Biochemist: The target is the bacterial ribosome maturation factor RimM: MSEIDVDARLIGIIGKPHGVKGEVIVTLLTDYPNTIKRGNILFFDEKCTRKAEVENIKRLKTKKAAGFLIIKFKGIDNKNNAESFKGINVYRDIRNSPLLKENQYWSDDLIDCSVYTKECIFIGKIKDVEKLVANDNLVVEIESKHYISGNIKNNILYIPATGDYIENIDLKCRKVILKKIPEYI

The starting minibinder is: EEEEEELEIELIRLTIIDPEGREYRIYIIFERDDDGNWDVRIYLLERDPNGDGRLVSKFSFTLR

In silico complex, binder last:
């Protein structure tokens, strides 16, 4: 049948339209949702013959936001067109797309995770994840009486969610281990 | 401006491990249809710790 033996990976399934301008809610079937980015080419069949470019991505502002993205695909511009995609599987061809391991977390999965130093000293719990242009920040509410940092405002510690600051994210144990703490300059 | 959203969709995720230590992910997706019933989709994926998993099986039905 197909002349091409592509390595298509199922990464999501399209649900209901979101809004009236062609956005769709996508249920994520990948452990690496942060590797789905604006400009990516995604496919609507396993043979990778139907495709669209991701125009924009946003996350929901609710506790249910983990597991879903709101995606606007180029060329799907109204609710009726978006409705026709409900139930369609979304694939990426892993051999032709970069996969960035350092972006493999879910903001909602991180909420209430315990934050520790590399020396296993408890600092506090993640209250929120702040999305910034260059990187995400973990917003940590300090709860440890044994830890004091000069980088504290209102008992909140901001930690860049980057490889320079994060040693390990263990969602099974709900722990985040830091390589270092940002210091006040 | 931030918009509050009410989703008529739910997701359950499970991890199972076969006797050889291979991990699989099961996704159970509930989405409300126009008649107020639940469309249910079940996906079984083989996990790949270095990439996306592969679809092994899927099943769907409606709860009325």
């Amino acid at each position: 049948m197909s002349e091409i033996d592509v390595d298509a990976r199922l990464i999501g399934i399209i649900g209901k339209p979101h809004g009236v301008k062609g956005e769709v809610i996508v249920t994520l079937l990948t452990d690496y949702p942060n590797t789905i980015k604006r400009g990516n080419i995604l496919f609507f069949d396993e043979k990778c013959t139907r495709k669209a470019e991701v125009e924009n991505i946003k996350r929901l502002k609710t506790k249910k936001a983990a597991g879903f993205l709101i995606i606007k695909f180029k060329g799907i511009d109204n609710k009726n067109n978006a409705e026709s995609f409900k139930g369609i599987n979304v694939y990426r061809d892993i051999r032709n797309s970069p996969l960035l391991k350092e972006n493999q977390y879910w903001s909602d999965d991180l909420i209430d995770c315990s934050v520790y130093t590399k020396e296993c000293i408890f600092i506090g719990k993640i209250k929120d994840v702040e999305k910034l242009v260059a990187n995400d920040n973990l917003v940590v509410e300090i709860e440890s009486k044994h830890y004091i940092s000069g980088n504290i405002k209102n008992n909140i510690l901001y930690i860049p969610a980057t490889g320079d600051y994060i040693e390990n994210i263990d969602l099974k144990c709900r722990k985040v281990i830091l390589k270092k703490i940002p210091e006040y300059i | 401006e931030e918009e509050e959203e009410e989703l008529e969709i739910e997701l359950i995720r499970l991890t199972i491990i076969d006797p050889e230590g291979r991990e699989y992910r099961i996704y159970i997706i509930f989405e409300r249809d126009d008649d107020g019933n639940w469309d249910v989709r079940i996906y079984l994926l083989e996990r790949d710790p270095n990439g996306d998993g592969r679809l092994v099986s899927k099943f769907s039905f409606t709860l009325r």

Structural biologist: All the structures and binding effects we discuss are computed predictions, not measurements.

Biochemist: The first design changes binder Leu7 to Met, Arg32 to Lys and Arg54 to Tyr. What happens?

Structural biologist: Leu7 rests against target Leu60 and Lys64, Arg32's backbone hydrogen-bonds to target Lys16, and Arg54 sits near the target's like-charged Arg9. The set is predicted to be neutral, so the start remains the parent sequence. Tyr54 hydrogen-bonds to Arg9 and Lys32 keeps the backbone bond, but Met7 only grazes target Ile25, perhaps offsetting any gain.

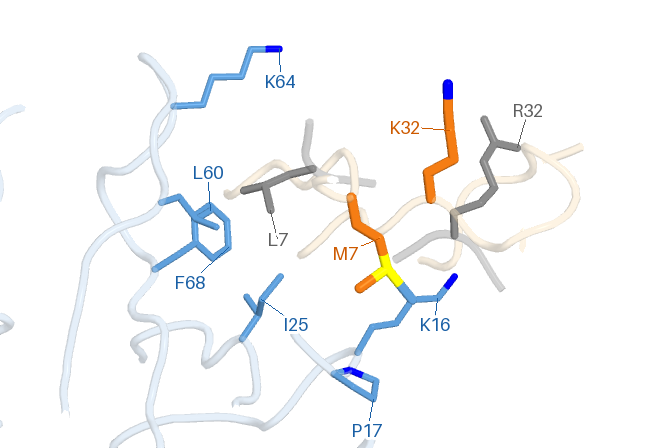
Leu7 to Met and Arg32 to Lys near target Leu60 and Lys16, with old side chains gray, new ones orange and target residues blue. These views use one predicted model apiece and draw its polar contacts as dashes; the text goes by what most predictions agree on, which may be fewer bonds.

Biochemist: What about Leu11 to Asn, Tyr27 to Phe and Leu45 to Ile?

Structural biologist: Leu11 lies against target Thr27, Gly67 and Phe68, and the other two against target Leu29. Together the changes are predicted to be deleterious. No reliable binding arrangement emerges. Polar Asn may suit that greasy patch poorly, but no change is isolated.

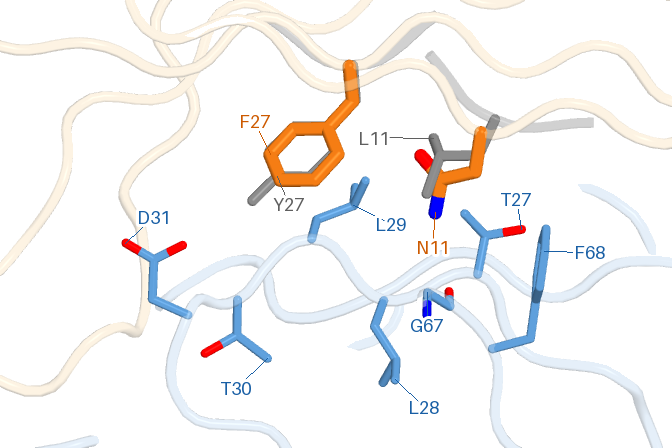
Leu11 to Asn and Tyr27 to Phe, overlaid on the earlier pose, near target Phe68 and Leu29.

Biochemist: And Asp48 to Lys?

Structural biologist: Asp48 forms a salt bridge with target Arg9 and a backbone hydrogen bond with target Tyr32. The predicted effect is neutral. Lys48 gives up both but leans on target Trp106, which may compensate.

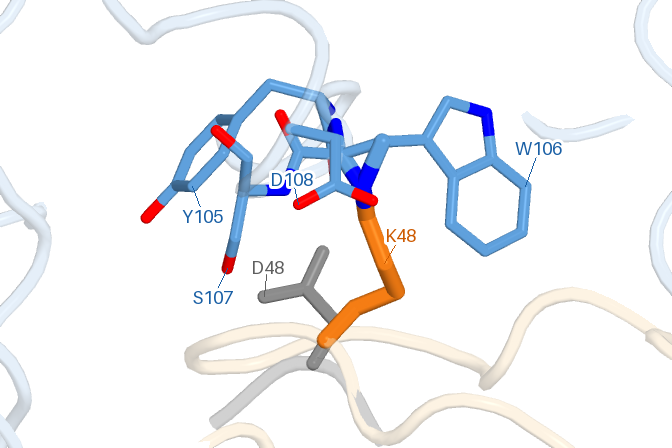
Asp48 to Lys near target Trp106, with the old binder overlaid on the new pose.

Biochemist: Leu7 to Glu, Glu31 to Tyr and Arg41 to Asp?

Structural biologist: Leu7 touches target Leu60 and Lys64, and Arg41 target Ile13. Glu31 sits against target Gly15 and Lys16, hydrogen-bonding to the latter's backbone. This combination is predicted to be neutral. The binder shifts, neither new acid finds a lasting partner, and Tyr31 just brushes target Thr27. The contacts don't explain why it holds up.

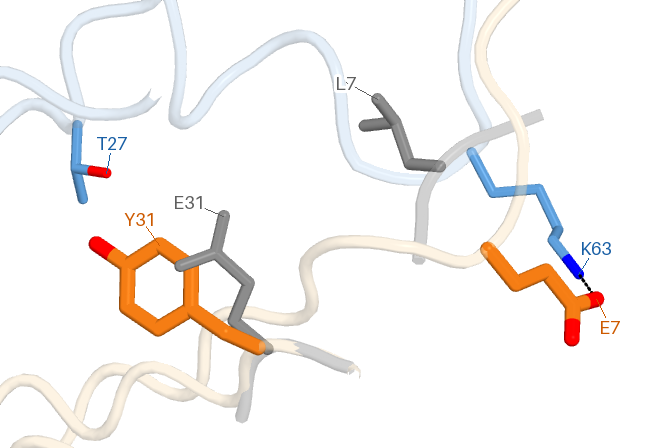
Leu7 to Glu and Glu31 to Tyr with target Thr27 and Lys63, the old binder overlaid on the new pose.

Biochemist: What does Glu31 to Tyr do alone?

Structural biologist: It replaces that same partner of target Gly15 and Lys16, and is predicted to be deleterious. The binder's placement becomes uncertain. The ring probably fits the original site poorly, though the previous, shifted design tolerates it.

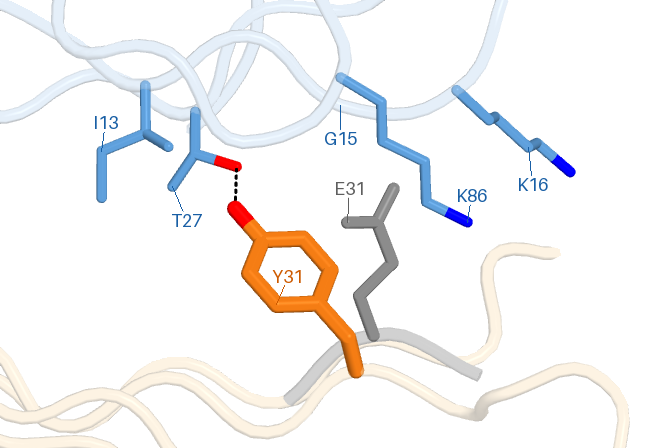
Glu31 to Tyr near target Gly15 and Lys16.

Biochemist: How about Asp33 to Glu, Arg47 to Tyr and Leu55 to Phe?

Structural biologist: Asp33 hardly reaches target Lys86, Arg47 pairs with target Asp31, and Leu55 meets target Leu10. The prediction is deleterious. There is no dependable pose to inspect, so crowding by the new rings is only a guess.

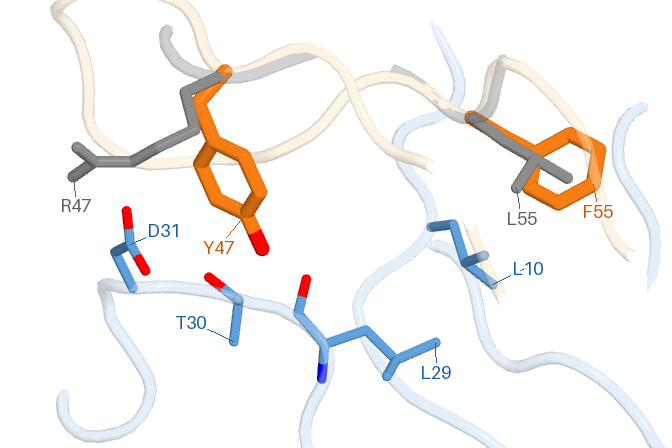
Arg47 to Tyr and Leu55 to Phe, overlaid on the earlier pose, near target Asp31 and Leu10.

Biochemist: Leu11 to Val, Glu23 to Arg and Arg54 to Lys?

Structural biologist: Leu11 covers target Thr27, Gly67 and Phe68, Glu23 has no stable partner, and Arg54 neighbors target Arg9. These are predicted to be beneficial, and this becomes the parent sequence. Arg23 lies against target Trp106 and forms a salt bridge with Asp109, a plausible gain beside an acidic helix. Val11 meets target Ala66, Lys54 rests on Arg9, and the binder's N-terminus engages target Arg59. This design alone cannot apportion the credit.

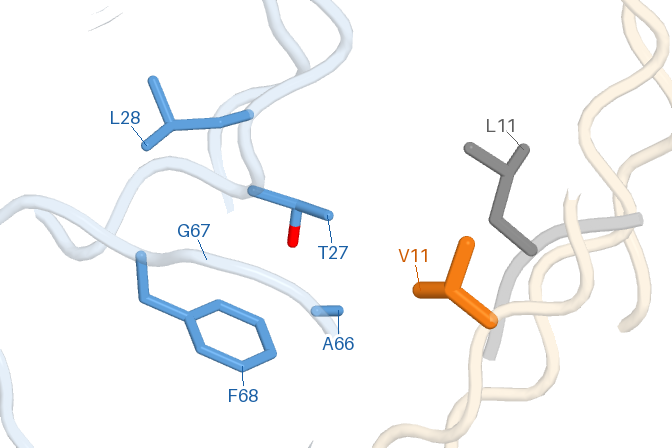
Leu11 to Val near target Ala66 and Phe68.

Biochemist: From there, Leu55 to Tyr?

Structural biologist: Leu55 now only skims target Leu10, Glu46, Asn89 and Tyr91. The change is predicted to be deleterious. Tyr55 makes no lasting contact, the binder moves, and its Glu3 loses target His18 and Ile70. There may be too little room for a ring.

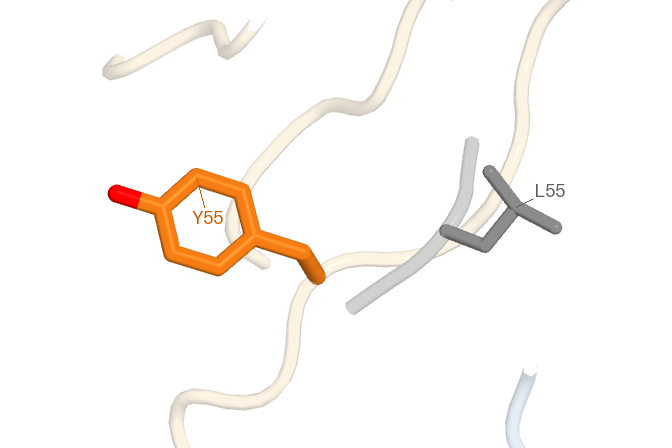
Leu55 to Tyr, with the old binder overlaid on the new pose and no target residue close enough to draw.

Biochemist: And Tyr43 to Leu?

Structural biologist: Tyr43, in the third strand, contacts target Leu10, Ile13 and Leu29 and hydrogen-bonds to Asn89. Leu is predicted to be beneficial and joins the parent sequence. It touches the three hydrophobic residues only lightly, but binder Arg23 gains target Asp108, and binder Gly51 makes a backbone bond with target Asp31. Perhaps the smaller side chain lets the sheet settle better.

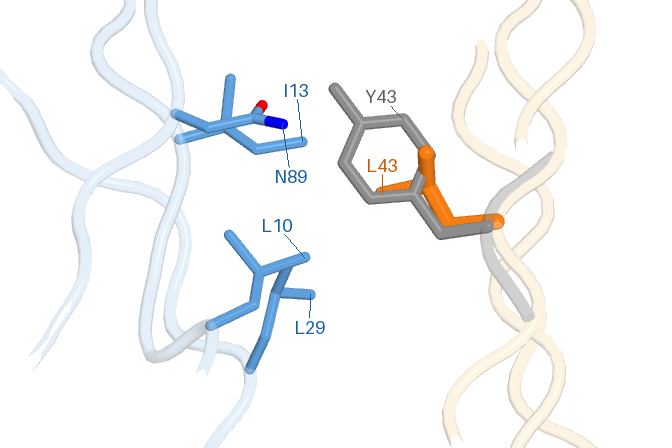
Tyr43 to Leu among target Leu10, Ile13, Leu29 and Asn89.

Biochemist: What of Arg41 to Gln, Leu45 to Lys and Arg47 to Gly?

Structural biologist: Arg41 touches target Ile13 and bonds to Gly87's backbone, Leu45 meets target Leu10, and Arg47 contacts target Asp31 and Trp106. The result is predicted to be neutral, so the parent sequence stays. Gln41 keeps Ile13, while Lys45 hydrogen-bonds to the backbones of target Leu10 and Leu29, possibly making up for Arg47's lost salt bridge.

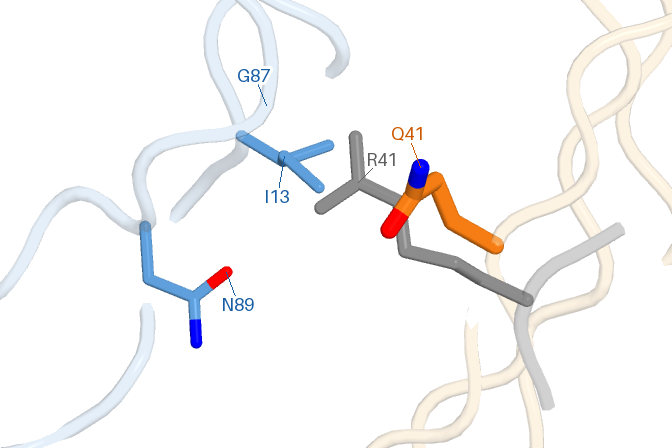
Arg41 to Gln near target Ile13 and Gly87.

Biochemist: Suppose we change Arg23 back to Glu?

Structural biologist: Arg23 lies on target Trp106 and pairs with Asp108 and Asp109. Reversal is predicted to be deleterious. Glu23 holds none of them, and is probably repelled by the aspartates. This single change supports a real contribution from Arg23 in the model.

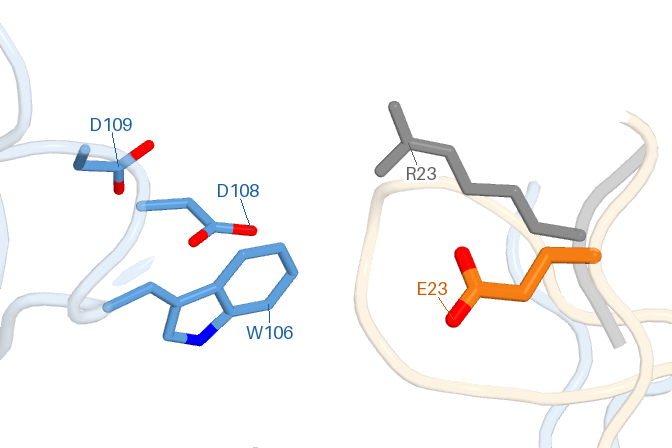
Arg23 to Glu near target Trp106, Asp108 and Asp109.

Biochemist: Glu3 to Trp?

Structural biologist: Glu3 interacts with target His18, Lys58 and Ile70, and bonds backbone to backbone with Arg59 and Lys61. Trp is predicted to be neutral. It retains Ile70 and the Lys61 bond, suggesting that Glu3's polar side-chain contacts are dispensable.

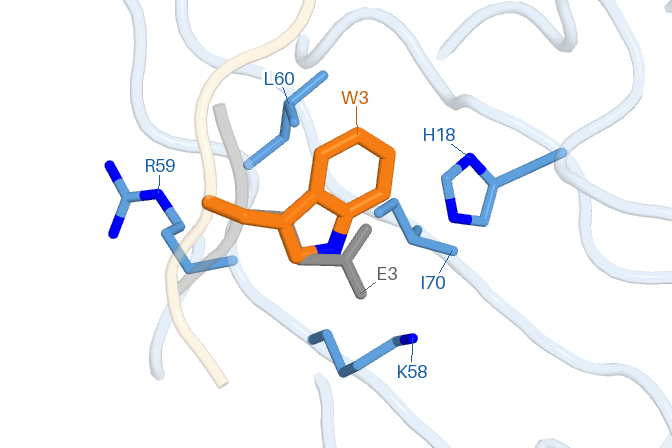
Glu3 to Trp near target His18, Lys58 and Ile70.

Biochemist: How does Arg41 to Tyr fare?

Structural biologist: Arg41 rests on target Ile13 and Gly87, hydrogen-bonding to the glycine's backbone. This is predicted to be beneficial and is carried forward. Tyr41 covers both residues without that bond, and binder Ile29 regains target Thr27. A flat ring probably suits this surface better than a flexible, charged chain.

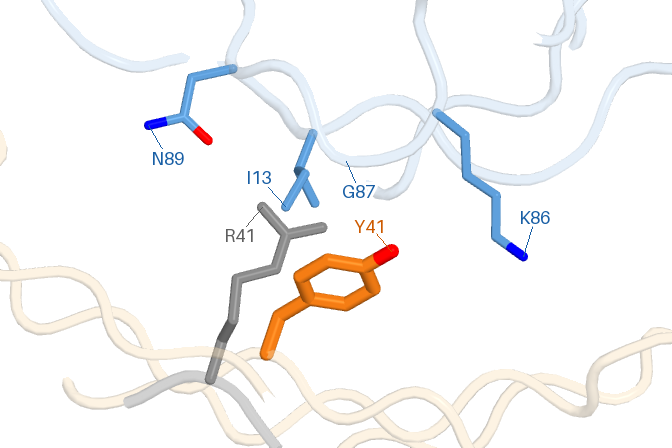
Arg41 to Tyr near target Ile13 and Gly87.

Biochemist: Arg23 to Phe with Glu31 to Thr?

Structural biologist: Arg23 holds target Trp106 and Asp109, and Glu31 holds target Gly15 and Lys16. The pair is predicted to be strongly deleterious. Phe23 meets target Leu171 instead, and Thr31 has no consistent contact. Two separate anchors disappear, which likely explains the size of the loss.

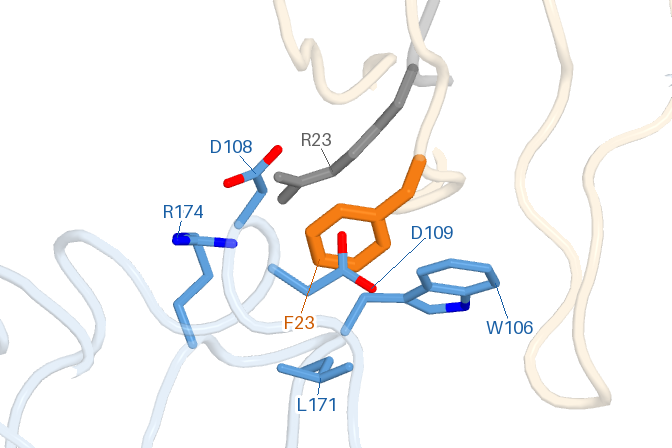
Arg23 to Phe with target Trp106, Asp109 and Leu171.

Biochemist: And Ile29 to Thr?

Structural biologist: Ile29, in the second strand, presses against target Thr27. A deleterious effect is predicted. Thr29 scarcely reaches it, and binder Val11 loses target Ala65 and Ala66. The smaller, more polar residue seems to loosen the local packing.

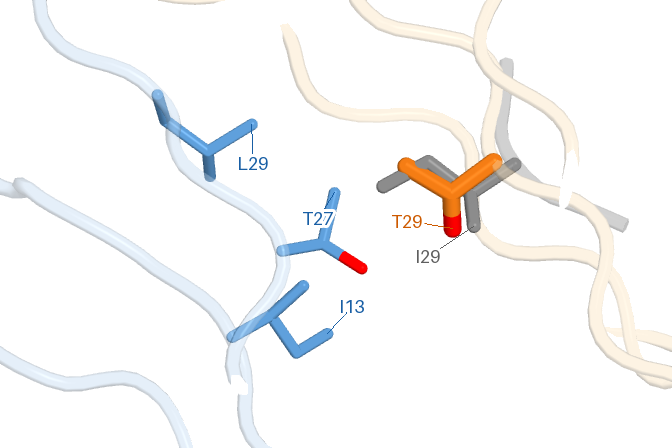
Ile29 to Thr near target Thr27.

Biochemist: What about Glu3 to Val and Asp48 to Glu?

Structural biologist: Glu3 by now makes only its backbone bonds to target Arg59 and Lys61, while Asp48 pairs with target Arg9. Together they are predicted to be beneficial, giving a new parent sequence. Val3 keeps those bonds and adds packing against target Leu60. The longer Glu48 keeps the salt bridge and also lies along Arg9. Either could account for the gain.

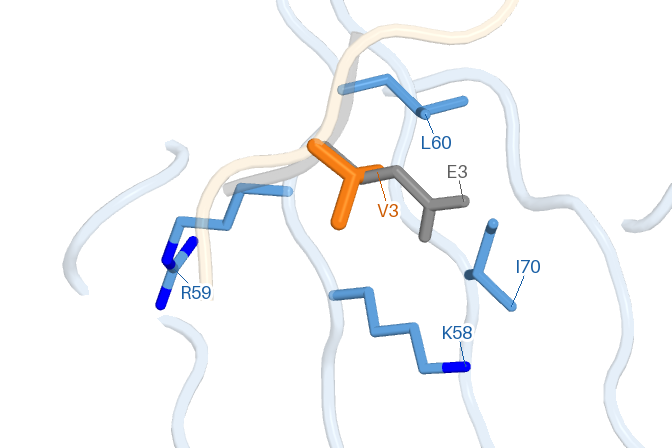
Glu3 to Val near target Arg59 and Leu60.

Biochemist: Ile9 to Lys, Val11 to Thr and Ile29 to Met?

Structural biologist: Ile9 touches target Phe68 and bonds through its backbone to Lys64. Val11 meets target Ala65, Ala66 and Phe68, and Ile29 target Thr27. This is predicted to be strongly deleterious. Lys9 still touches Phe68 and hydrogen-bonds to Thr27, and Met29 adds target Ile13, but Thr11 keeps only Ala66. Placing charge and polarity on a hydrophobic patch is a likely cause, though the changes aren't separated.

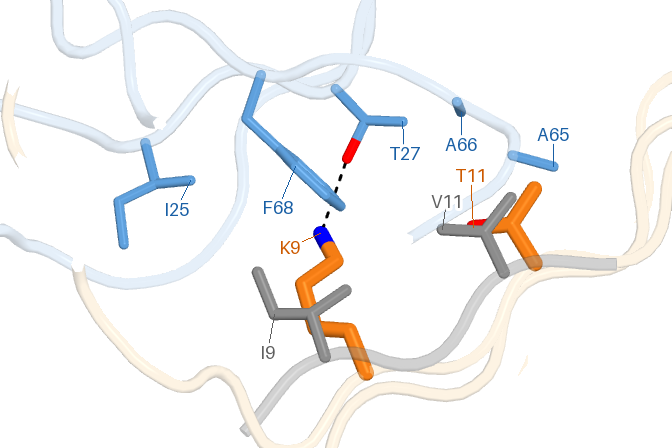
Ile9 to Lys and Val11 to Thr near target Thr27, Ala66 and Phe68.

Biochemist: Arg47 to Met and Ser57 to Glu?

Structural biologist: Arg47 leans on target Trp106, and Ser57 has no regular partner. They are predicted to be neutral and are not kept. Met47 grazes target Leu29, Asp31 and Trp106, while Glu57 stays unengaged. Position 47 apparently need not be charged.

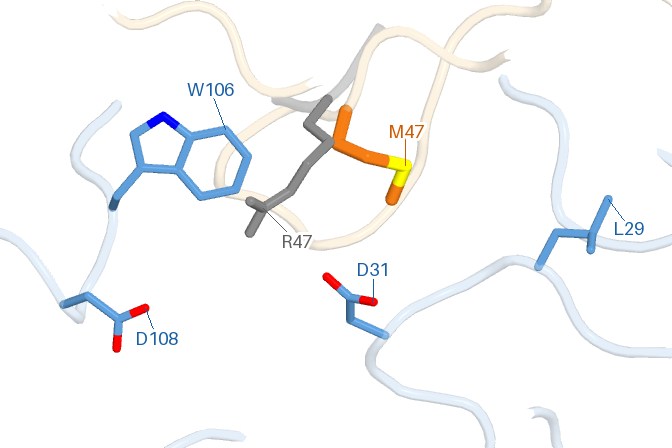
Arg47 to Met near target Leu29, Asp31 and Trp106.

Biochemist: Which design is best overall?

Structural biologist: The one carrying Val3, Val11, Arg23, Tyr41, Leu43, Glu48 and Lys54. It is predicted to be far better than the start, with a confidently modelled interface: EEVEEELEIEVIRLTIIDPEGRRYRIYIIFERDDDGNWDVYILLLEREPNGDGKLVSKFSFTLR

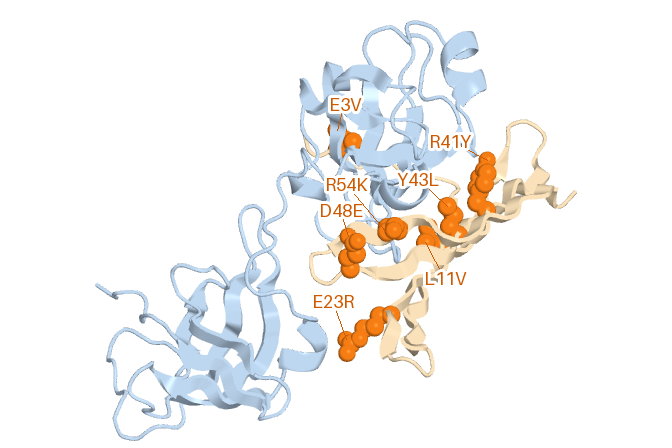
The final complex, with the target pale blue, the binder pale orange and side chains that differ from the start as orange spheres.

Biochemist: So what does this target want from a binder?

Structural biologist: The predictions favor a sheet with a hydrophobic face. Binder Leu7, Ile9 and Val11 cover target Phe68, Ile29 meets target Thr27, and Tyr41, Leu43, Leu45 and Leu55 cover the patch of target Leu10, Ile13 and Leu29. A ring is favored at binder position 41, but Leu over Tyr at 43 and 55.

Around that face, they favor Arg23 beside target Trp106 and Asp109, and Glu31 at target Gly15 and Lys16. Binder Glu48 and Asp52 pair with target Arg9 and Arg92, although the charge at 48 can be traded for other contacts. Position 3 bonds through its backbone and accepts varied side chains.

They disfavor an acid at binder position 23, Thr at 29 and Tyr alone at 31. Polar residues at 9 and 11 also look best avoided, though that evidence comes only from combined changes.